# Editing a nanobody against a bacterial nucleotidyltransferase domain protein

The target is a nucleotidyltransferase domain-containing protein from bacteria.

Target sequence: MMEKPSDVINEFIWEVKSQLGSHIQQIVLFGSYARNDESEGSDIDILLLVDYSDAEIKEIQYSIYDVAFELEMATGKDISPVIINIEQFRYWKDTLPFYRNIKREGVVLHDTKGV

Starting nanobody, numbered sequentially along the chain: QVQLQESGGGLVQAGGSLTLSCAVSGLTISRYVMGWFRQAPGKEREFVAAIIRSGRSAYYTDSVKGRFTISRDNAKNTVFLQMNSLKPEDTAVYYCAATQGGPRKMLIRSDGYIYWGQGTQVTVSS

Predicted starting complex, target first:
């Protein structure tokens, strides 16, 4: 049984990387967990930046939602994944309010640049 | 020509059990999240249960947890709702529904579902 939010997040990351492989370019924690102001019942907001087109995202998104669902049922932690094309995110990150908030507050959990 | 046909409803005494079935034609349920909703007279349709495409995990509204079990048989293209320890407040028309998927917040809402059955009446007498 996973006891901590970080364990649940790591399991989610492992599973989505297992399913999508190198198509996952970056994984970013955002929202209340990234700001350290979460409460009981807060969603764990995770951005998946992928190299899939919007049409391809529509095909694969259901498998990612199923991973989040299974982890929520097993752990009680509500994982809210958001999947965005990485070039689209880079293009809009200083313009669209949602993307700017992620740029400002996000915590990178995984990056294919590897350091 | 998608059809979801519920069956198995009826009159049952409080404390009793019923099994609802939802036979699906025109789509392959293995590609869909399946759900059950219910509607009592004068009330809005409310979420009861949902089961993900693999069948490994399900979510239930609080009032039915521990009493109801949703299951699926993808080979038979059929979804089930086992209802135990029935109470008068479970009296409603029960609807089967299907959607391609989404976050849990969408799966508990009726507007998150694309295909609907006609409903089967469940009446629980005291």
């Amino acid at each position: 049984m996973m006891e901590k939010p970080s364990d649940v997040i790591n399991e989610f990351i492992w599973e989505v990387k297992s399913q999508l492989g190198s198509h996952i370019q970056q994984i970013v924690l955002f929202g209340s967990y990234a700001r350290n102001d979460e409460s009981e019942g807060s969603d764990i907001d995770i951005l998946l930046l992928v190299d899939y087109s919007d049409a391809e995202i529509k095909e694969i998104q259901y498998s990612i939602y199923d991973v989040a669902f299974e982890l929520e049922m097993a752990t009680g932690k509500d994982i809210s994944p958001v999947i965005i094309n990485i070039e689209q995110f880079r293009y809009w990150k200083d313009t669209l309010p949602f993307y700017r908030n992620i740029k400002r507050e996000g915590v990178v959990l995984h990056d294919t640049k590897g350091v | 020509q998608v059809q979801l046909q519920e069956s198995g409803g009826g009159l049952v005494q409080a404390g009793g059990s019923l099994t609802l079935s939802c036979a699906v034609s025109g789509l392959t349920i293995s590609r869909y999240v399946m759900g059950w909703f219910r509607q009592a007279p004068g009330k809005e349709r409310e979420f009861v249960a949902a089961i993900i495409r693999s069948g490994r995990s399900a979510y239930y509204t609080d009032s039915v947890k521990g009493r109801f079990t949703i299951s699926r048989d993808n080979a038979k293209n059929t979804v089930f709702l086992q209802m135990n320890s029935l109470k008068p407040e479970d009296t409603a028309v029960y609807y089967c529904a299907a959607t391609q998927g989404g976050p849990r917040k969408m799966l508990i809402r009726s507007d998150g579902y694309i295909y609907w059955g006609q409903g089967t009446q469940v009446t629980v007498s005291s």

All the structures and binding outcomes described here are computed predictions, not measurements.

## 1. R104Y

Problem: How does the starting nanobody respond to R104Y, an edit in CDR3?

Solution: Predicted affinity decreases sharply. The binder's Arg104 lies against the target's Phe69 and Glu72 and forms salt bridges with Glu72 and Asp78. Tyrosine offers a ring for packing but no positive charge, which probably makes it a poor partner for those carboxylates. The variant has no reliable modelled pose, so the starting design remains the running best.

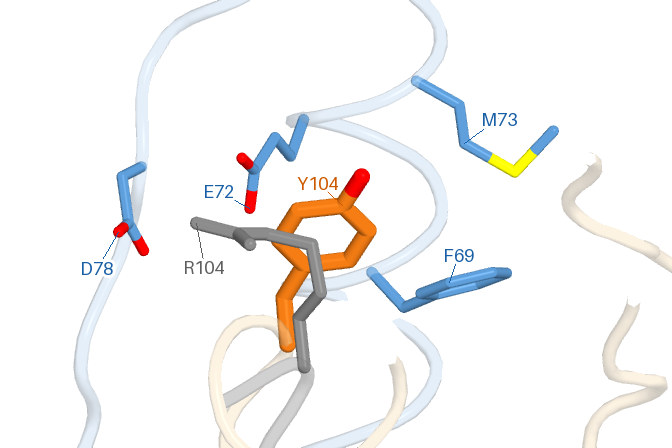
R104Y near the target's Phe69, Glu72, Met73 and Asp78, with the old side chain in gray, the new one in orange and target residues in blue. Throughout, dashed lines are the polar contacts of just the one model drawn; only those that persist from model to model count as bonds in the text.

## 2. I52M and Y59H

Problem: What happens when I52M and Y59H are made together in CDR2?

Solution: The variant comes out far behind in the prediction. In the running best, the binder's Ile52 rests on the target's Asp66, Phe69 and Glu70, while its Tyr59 covers Phe69 and Met73 on the same helix. Methionine is more flexible than isoleucine, and histidine is smaller and more polar than tyrosine, so either could loosen the fit around Phe69. With no dependable pose and both edits made at once, their effects cannot be separated. Both are dropped.

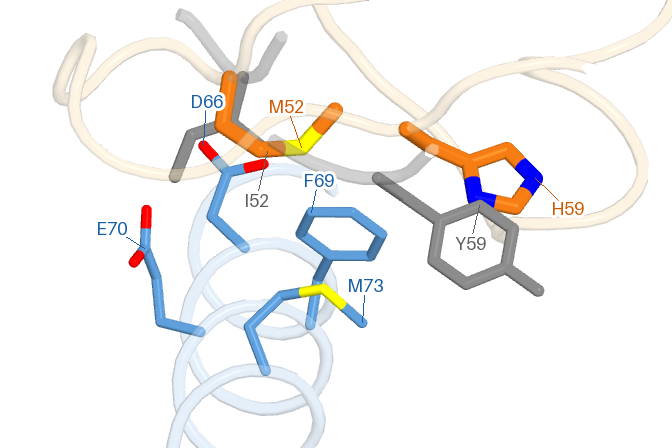
I52M and Y59H beside the target's Asp66, Phe69, Glu70 and Met73.

## 3. G102R

Problem: What does G102R, which gives a CDR3 glycine a long, charged side chain, do to the design?

Solution: Predicted affinity is much lower. The binder's Gly102 only grazes the target's Tyr62 and Tyr65, and with arginine in its place the nanobody cannot be positioned with any certainty. Glycine takes up little room and allows backbone angles that other residues resist, so the loop may depend on its small size or its flexibility. Gly102 stays.

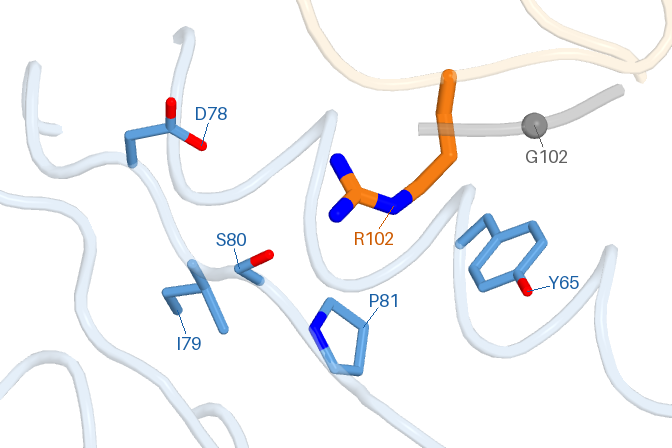
G102R with the target's Tyr65, Asp78, Ile79, Ser80 and Pro81.

## 4. P103L and K105R

Problem: How does the CDR3 pair P103L and K105R compare with the running best?

Solution: The modelled interface improves. The binder's Pro103 touched only the target's Tyr65, whereas Leu103 keeps that contact and reaches Ser80 and Pro81 on a nearby strand. The binder's Lys105 formed a salt bridge with the target's Asp43. Arg105 retains it, adds a salt bridge with Asp78 and hydrogen bonds to Ser80.

Leucine extends a nonpolar surface farther from the backbone, and arginine's broad guanidinium group can engage several partners at once. Either could explain the gain, and this variant does not tell them apart. Both edits enter the running best.

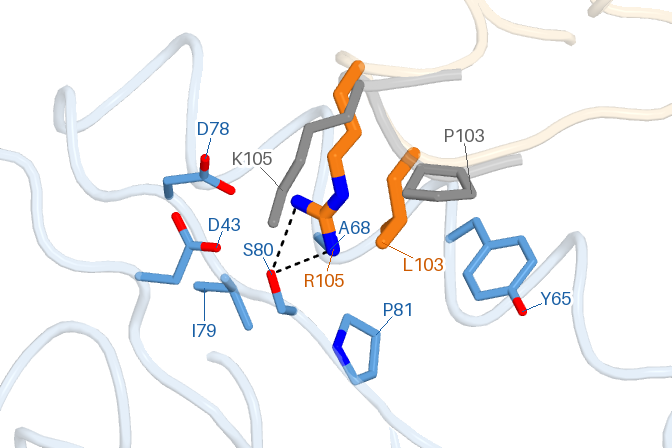
P103L and K105R among the target's Asp43, Tyr65, Asp78, Ser80 and Pro81.

## 5. L103I

Problem: Does it matter if L103I swaps the new CDR3 leucine for its isomer?

Solution: It does, and predicted affinity decreases steeply. The binder's Leu103 spans the target's Tyr65, Ser80 and Pro81, but the isoleucine variant settles into no trustworthy pose. The two residues are equal in size and similarly hydrophobic, which points to shape as the likely cause. Isoleucine branches right next to the backbone, where it may crowd the loop or fall short of the strand. Leu103 is kept.

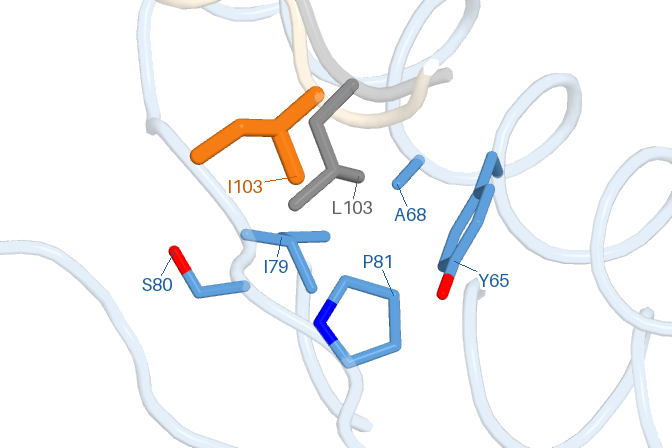
L103I next to the target's Tyr65, Ala68, Ile79, Ser80 and Pro81.

## 6. L107F

Problem: What follows from L107F, farther along CDR3?

Solution: The modelled interface deteriorates badly. The binder's Leu107 is one of the side chains gathered around the target's Phe69. Another aromatic ring could stack there in principle, but phenylalanine is larger and stiffer than leucine and may not fit among its neighbours. That remains an inference, since the variant yields no convincing complex to inspect. The running best keeps Leu107.

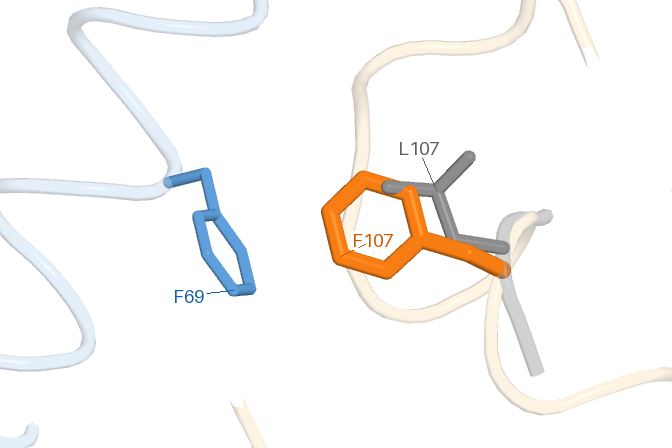
L107F beside the target's Phe69.

## 7. R56H

Problem: How does the design fare with R56H in CDR2?

Solution: This variant falls far behind in the prediction. The binder's Arg56 lies along the target's Glu70 and forms a salt bridge with it. Histidine is shorter and mostly uncharged at neutral pH, so it probably supplies neither the reach nor the charge for that pairing. The nanobody's placement becomes uncertain, and the edit is discarded.

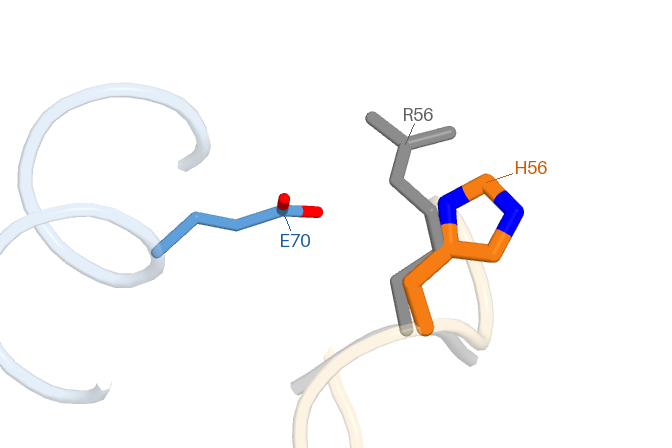
R56H beside the target's Glu70.

## 8. T99I

Problem: What is the effect of T99I, near the start of CDR3?

Solution: Predicted affinity increases. Neither threonine nor isoleucine at binder position 99 makes lasting contact with the target. The visible difference is in CDR2, where the binder's Arg53 gains a hydrogen bond to the backbone of the target's Tyr62.

Isoleucine keeps threonine's branched shape while replacing its hydroxyl with a nonpolar group. It may help the loops settle against the body of the nanobody, although the contacts do not establish this. T99I joins the running best.

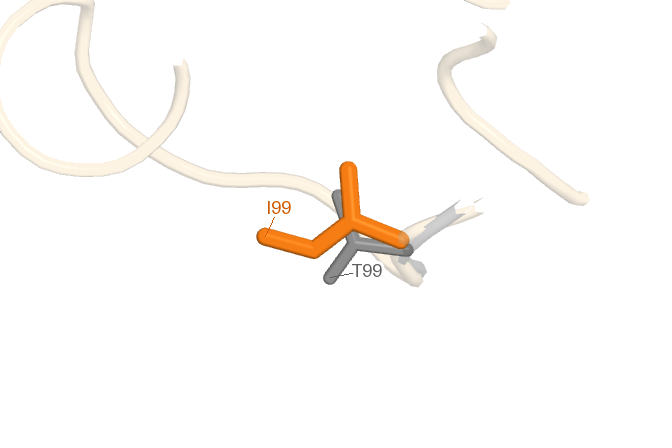
T99I, with no target residue close enough to be drawn.

## 9. S54D

Problem: What does S54D, which adds a negative charge to CDR2, change?

Solution: Predicted affinity is far lower. The binder's Ser54 has no persistent contact with the target, but an aspartate here sits close to the target's Glu70. Repulsion between their carboxylates is the likely cost, and it falls right where the binder's Arg56 pairs with that glutamate. A position can be sensitive to charge even when it touches nothing. Ser54 is retained.

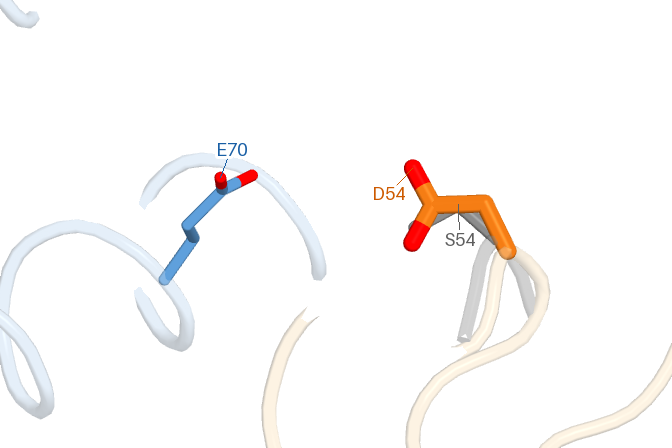
S54D near the target's Glu70.

## 10. R104W

Problem: How does R104W, a tryptophan in CDR3, measure up to the running best?

Solution: It comes out behind in the prediction. Like the arginine it replaces, the binder's Trp104 rests against the target's Phe69 and Glu72, and it also reaches Met73. The salt bridges with Glu72 and Asp78 disappear, though the tryptophan does hydrogen bond to Asp78.

The extra packing and the hydrogen bond may explain why the setback is milder than it was for tyrosine in the starting design. Both aromatic residues lose to arginine, however, which suggests that positive charge is worth more here than a ring. Arg104 stays.

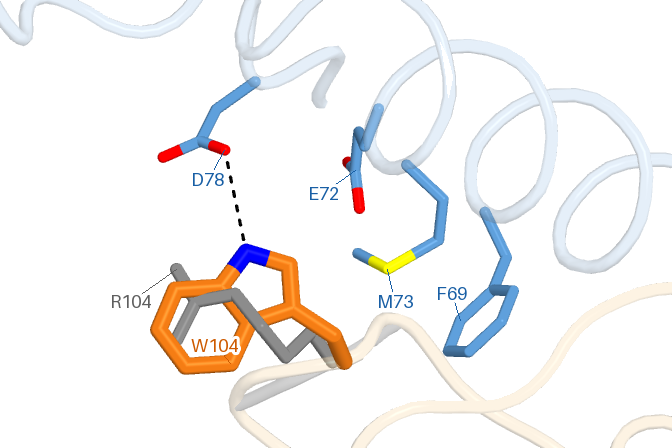
R104W with the target's Phe69, Glu72, Met73 and Asp78.

## 11. A58Y

Problem: What happens when A58Y puts a large ring into CDR2?

Solution: The modelled interface deteriorates markedly. The binder's Ala58 only brushes the target's Phe69 and Met73, and tyrosine makes no closer contact despite its size. Nearby, the binder's Ile52 loses its packing against the target's Asp66, and its Ser57 no longer rests on Glu70.

The binder's Ser54 picks up a hydrogen bond to Glu70, but that is apparently too little compensation. The ring seems to disturb how CDR2 sits on the helix without adding useful surface, and the edit is not carried forward.

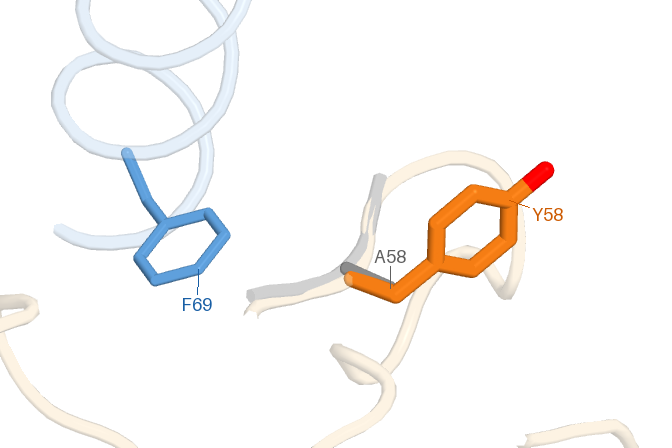
A58Y near the target's Phe69.

## 12. S54T and L103P

Problem: What comes of combining S54T in CDR2 with L103P, which restores the original CDR3 proline?

Solution: Predicted affinity decreases by a wide margin. The binder's Thr54, like the serine before it, has no stable target contact. Its Pro103 gives up leucine's contacts with the target's Ser80 and Pro81 and only skims Tyr65. Elsewhere, the binder's Arg104 loses its salt bridge with Asp78, and its Arg53 gains packing against Ser63 but loses the hydrogen bond to the Tyr62 backbone.

These changes fit the idea that leucine helps hold CDR3 against the target's strand. S54T is present too, so the loss cannot be assigned to proline alone. Neither edit is kept.

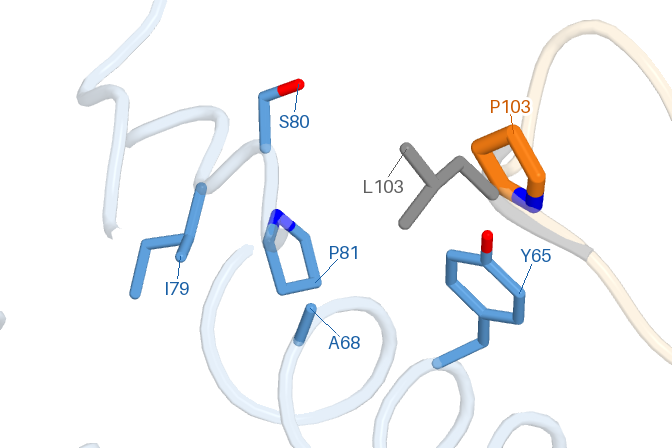
L103P with the target's Tyr65, Ala68, Ile79, Ser80 and Pro81.

## 13. M106E

Problem: How does M106E, a glutamate in CDR3, affect the design?

Solution: The variant comes out ahead in the prediction. Neither methionine nor glutamate at binder position 106 keeps up a contact with the target, so the contacts do not explain the gain. Glutamate may be more comfortable facing solvent, or may steady a loop rich in arginines. Unlike Asp54, it shows no close approach to a negative charge on the target. M106E becomes part of the running best.

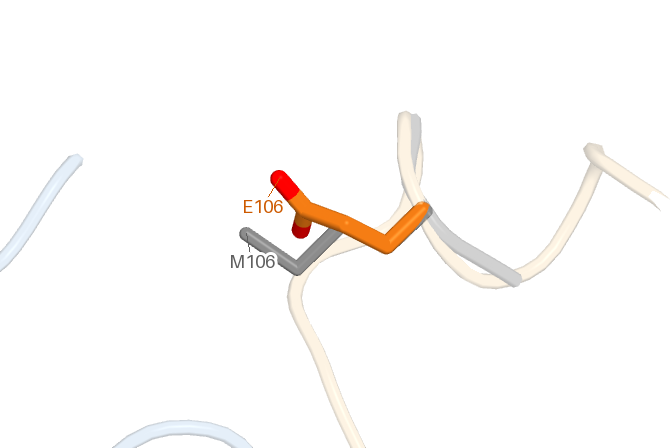
M106E, with no target residue near enough to be shown.

## 14. G102P

Problem: What is the result of G102P, which stiffens the CDR3 backbone?

Solution: Predicted affinity is much lower. The binder's Pro102 sits more firmly on the target's Tyr65 than glycine did, but the whole nanobody shifts. Its Arg31 gains a salt bridge with the target's Glu59, and its Arg53 gains packing and a backbone hydrogen bond with Asp66.

In exchange, the binder loses the packing of Arg56 on Glu70, Ser57 on Phe69 and Leu103 on Tyr65. Since arginine also did poorly at position 102, the loop probably needs glycine's compactness or backbone freedom to hold its pose. Gly102 remains.

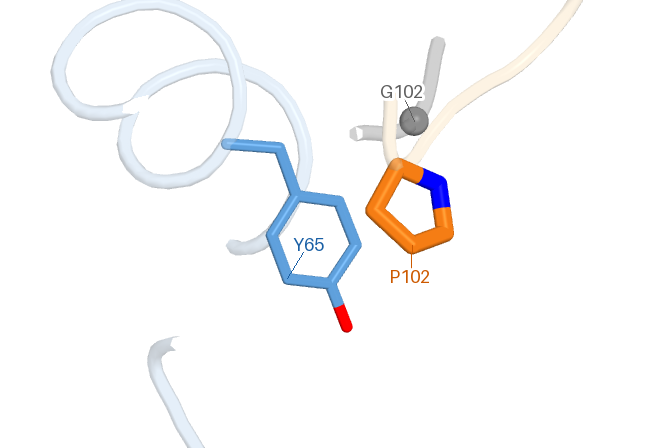
G102P beside the target's Tyr65.

## 15. I52E

Problem: How does the running best respond to I52E in CDR2?

Solution: The modelled interface deteriorates severely. The binder's Ile52 lays a nonpolar side chain against the target's Phe69, between Asp66 and Glu70. Glutamate would weaken that packing and bring a negative charge between acidic neighbours, a plausible reason why no credible pose emerges. Methionine also fared badly here, though only in the company of Y59H. Ile52 is kept.

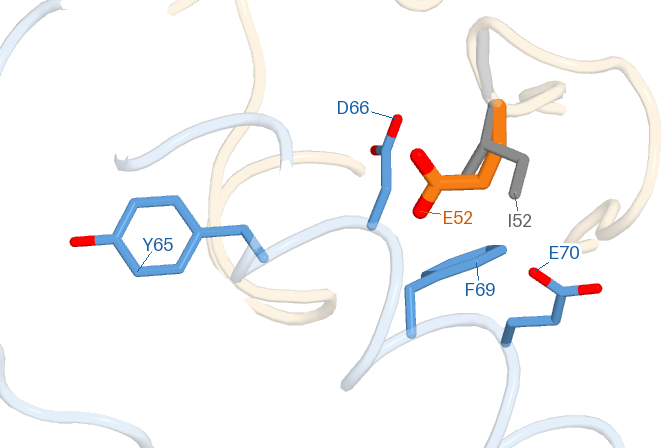
I52E, with the variant laid onto the earlier design's pose, near the target's Tyr65, Asp66, Phe69 and Glu70.

## What this target wants from a binder

The best design overall carries T99I, P103L, K105R and M106E. It comes out far ahead of the starting nanobody in the prediction, with a confidently modelled interface.

Final sequence: QVQLQESGGGLVQAGGSLTLSCAVSGLTISRYVMGWFRQAPGKEREFVAAIIRSGRSAYYTDSVKGRFTISRDNAKNTVFLQMNSLKPEDTAVYYCAAIQGGLRRELIRSDGYIYWGQGTQVTVSS

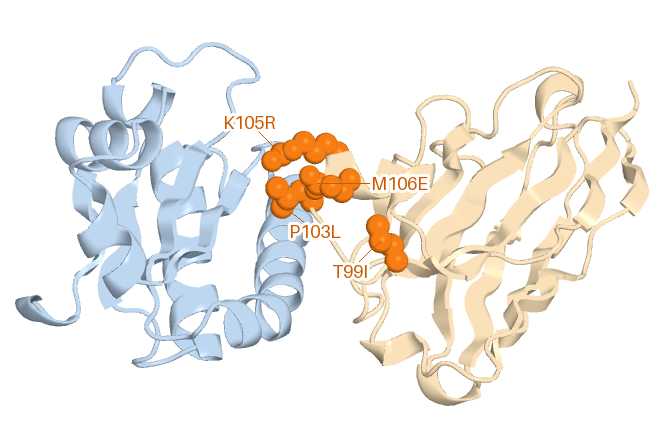
The whole final complex, with the target in pale blue, the binder in pale orange and the side chains that differ from the start as orange spheres.

The predictions favor a closely fitted cover for the target helix running from Tyr62 to Met73. Its Phe69 is the centre, surrounded by the binder's Ile52, Ser57, Tyr59, Arg104 and Leu107, while the binder's Gln100 rests on Tyr62. At binder position 103, leucine is the preferred shape, linking the target's Tyr65 to Ser80 and Pro81.

Around that core, they favor arginines facing the target's acidic residues. The binder's Arg53 pairs with Asp66, Arg56 with Glu70, and Arg104 with Glu72 and Asp78. Its Arg105 hydrogen bonds to Ser80, although the salt bridges it first showed are not seen in the final model. Away from direct contact, the binder's Ile99 and Glu106 both help in the predictions, for less certain reasons.

The predictions argue against negative charge at binder positions 52 and 54, neutral replacements for Arg56 or Arg104, and aromatic bulk at 58 or 107. They favor keeping glycine at 102 and treating even an isomer swap at 103 with caution.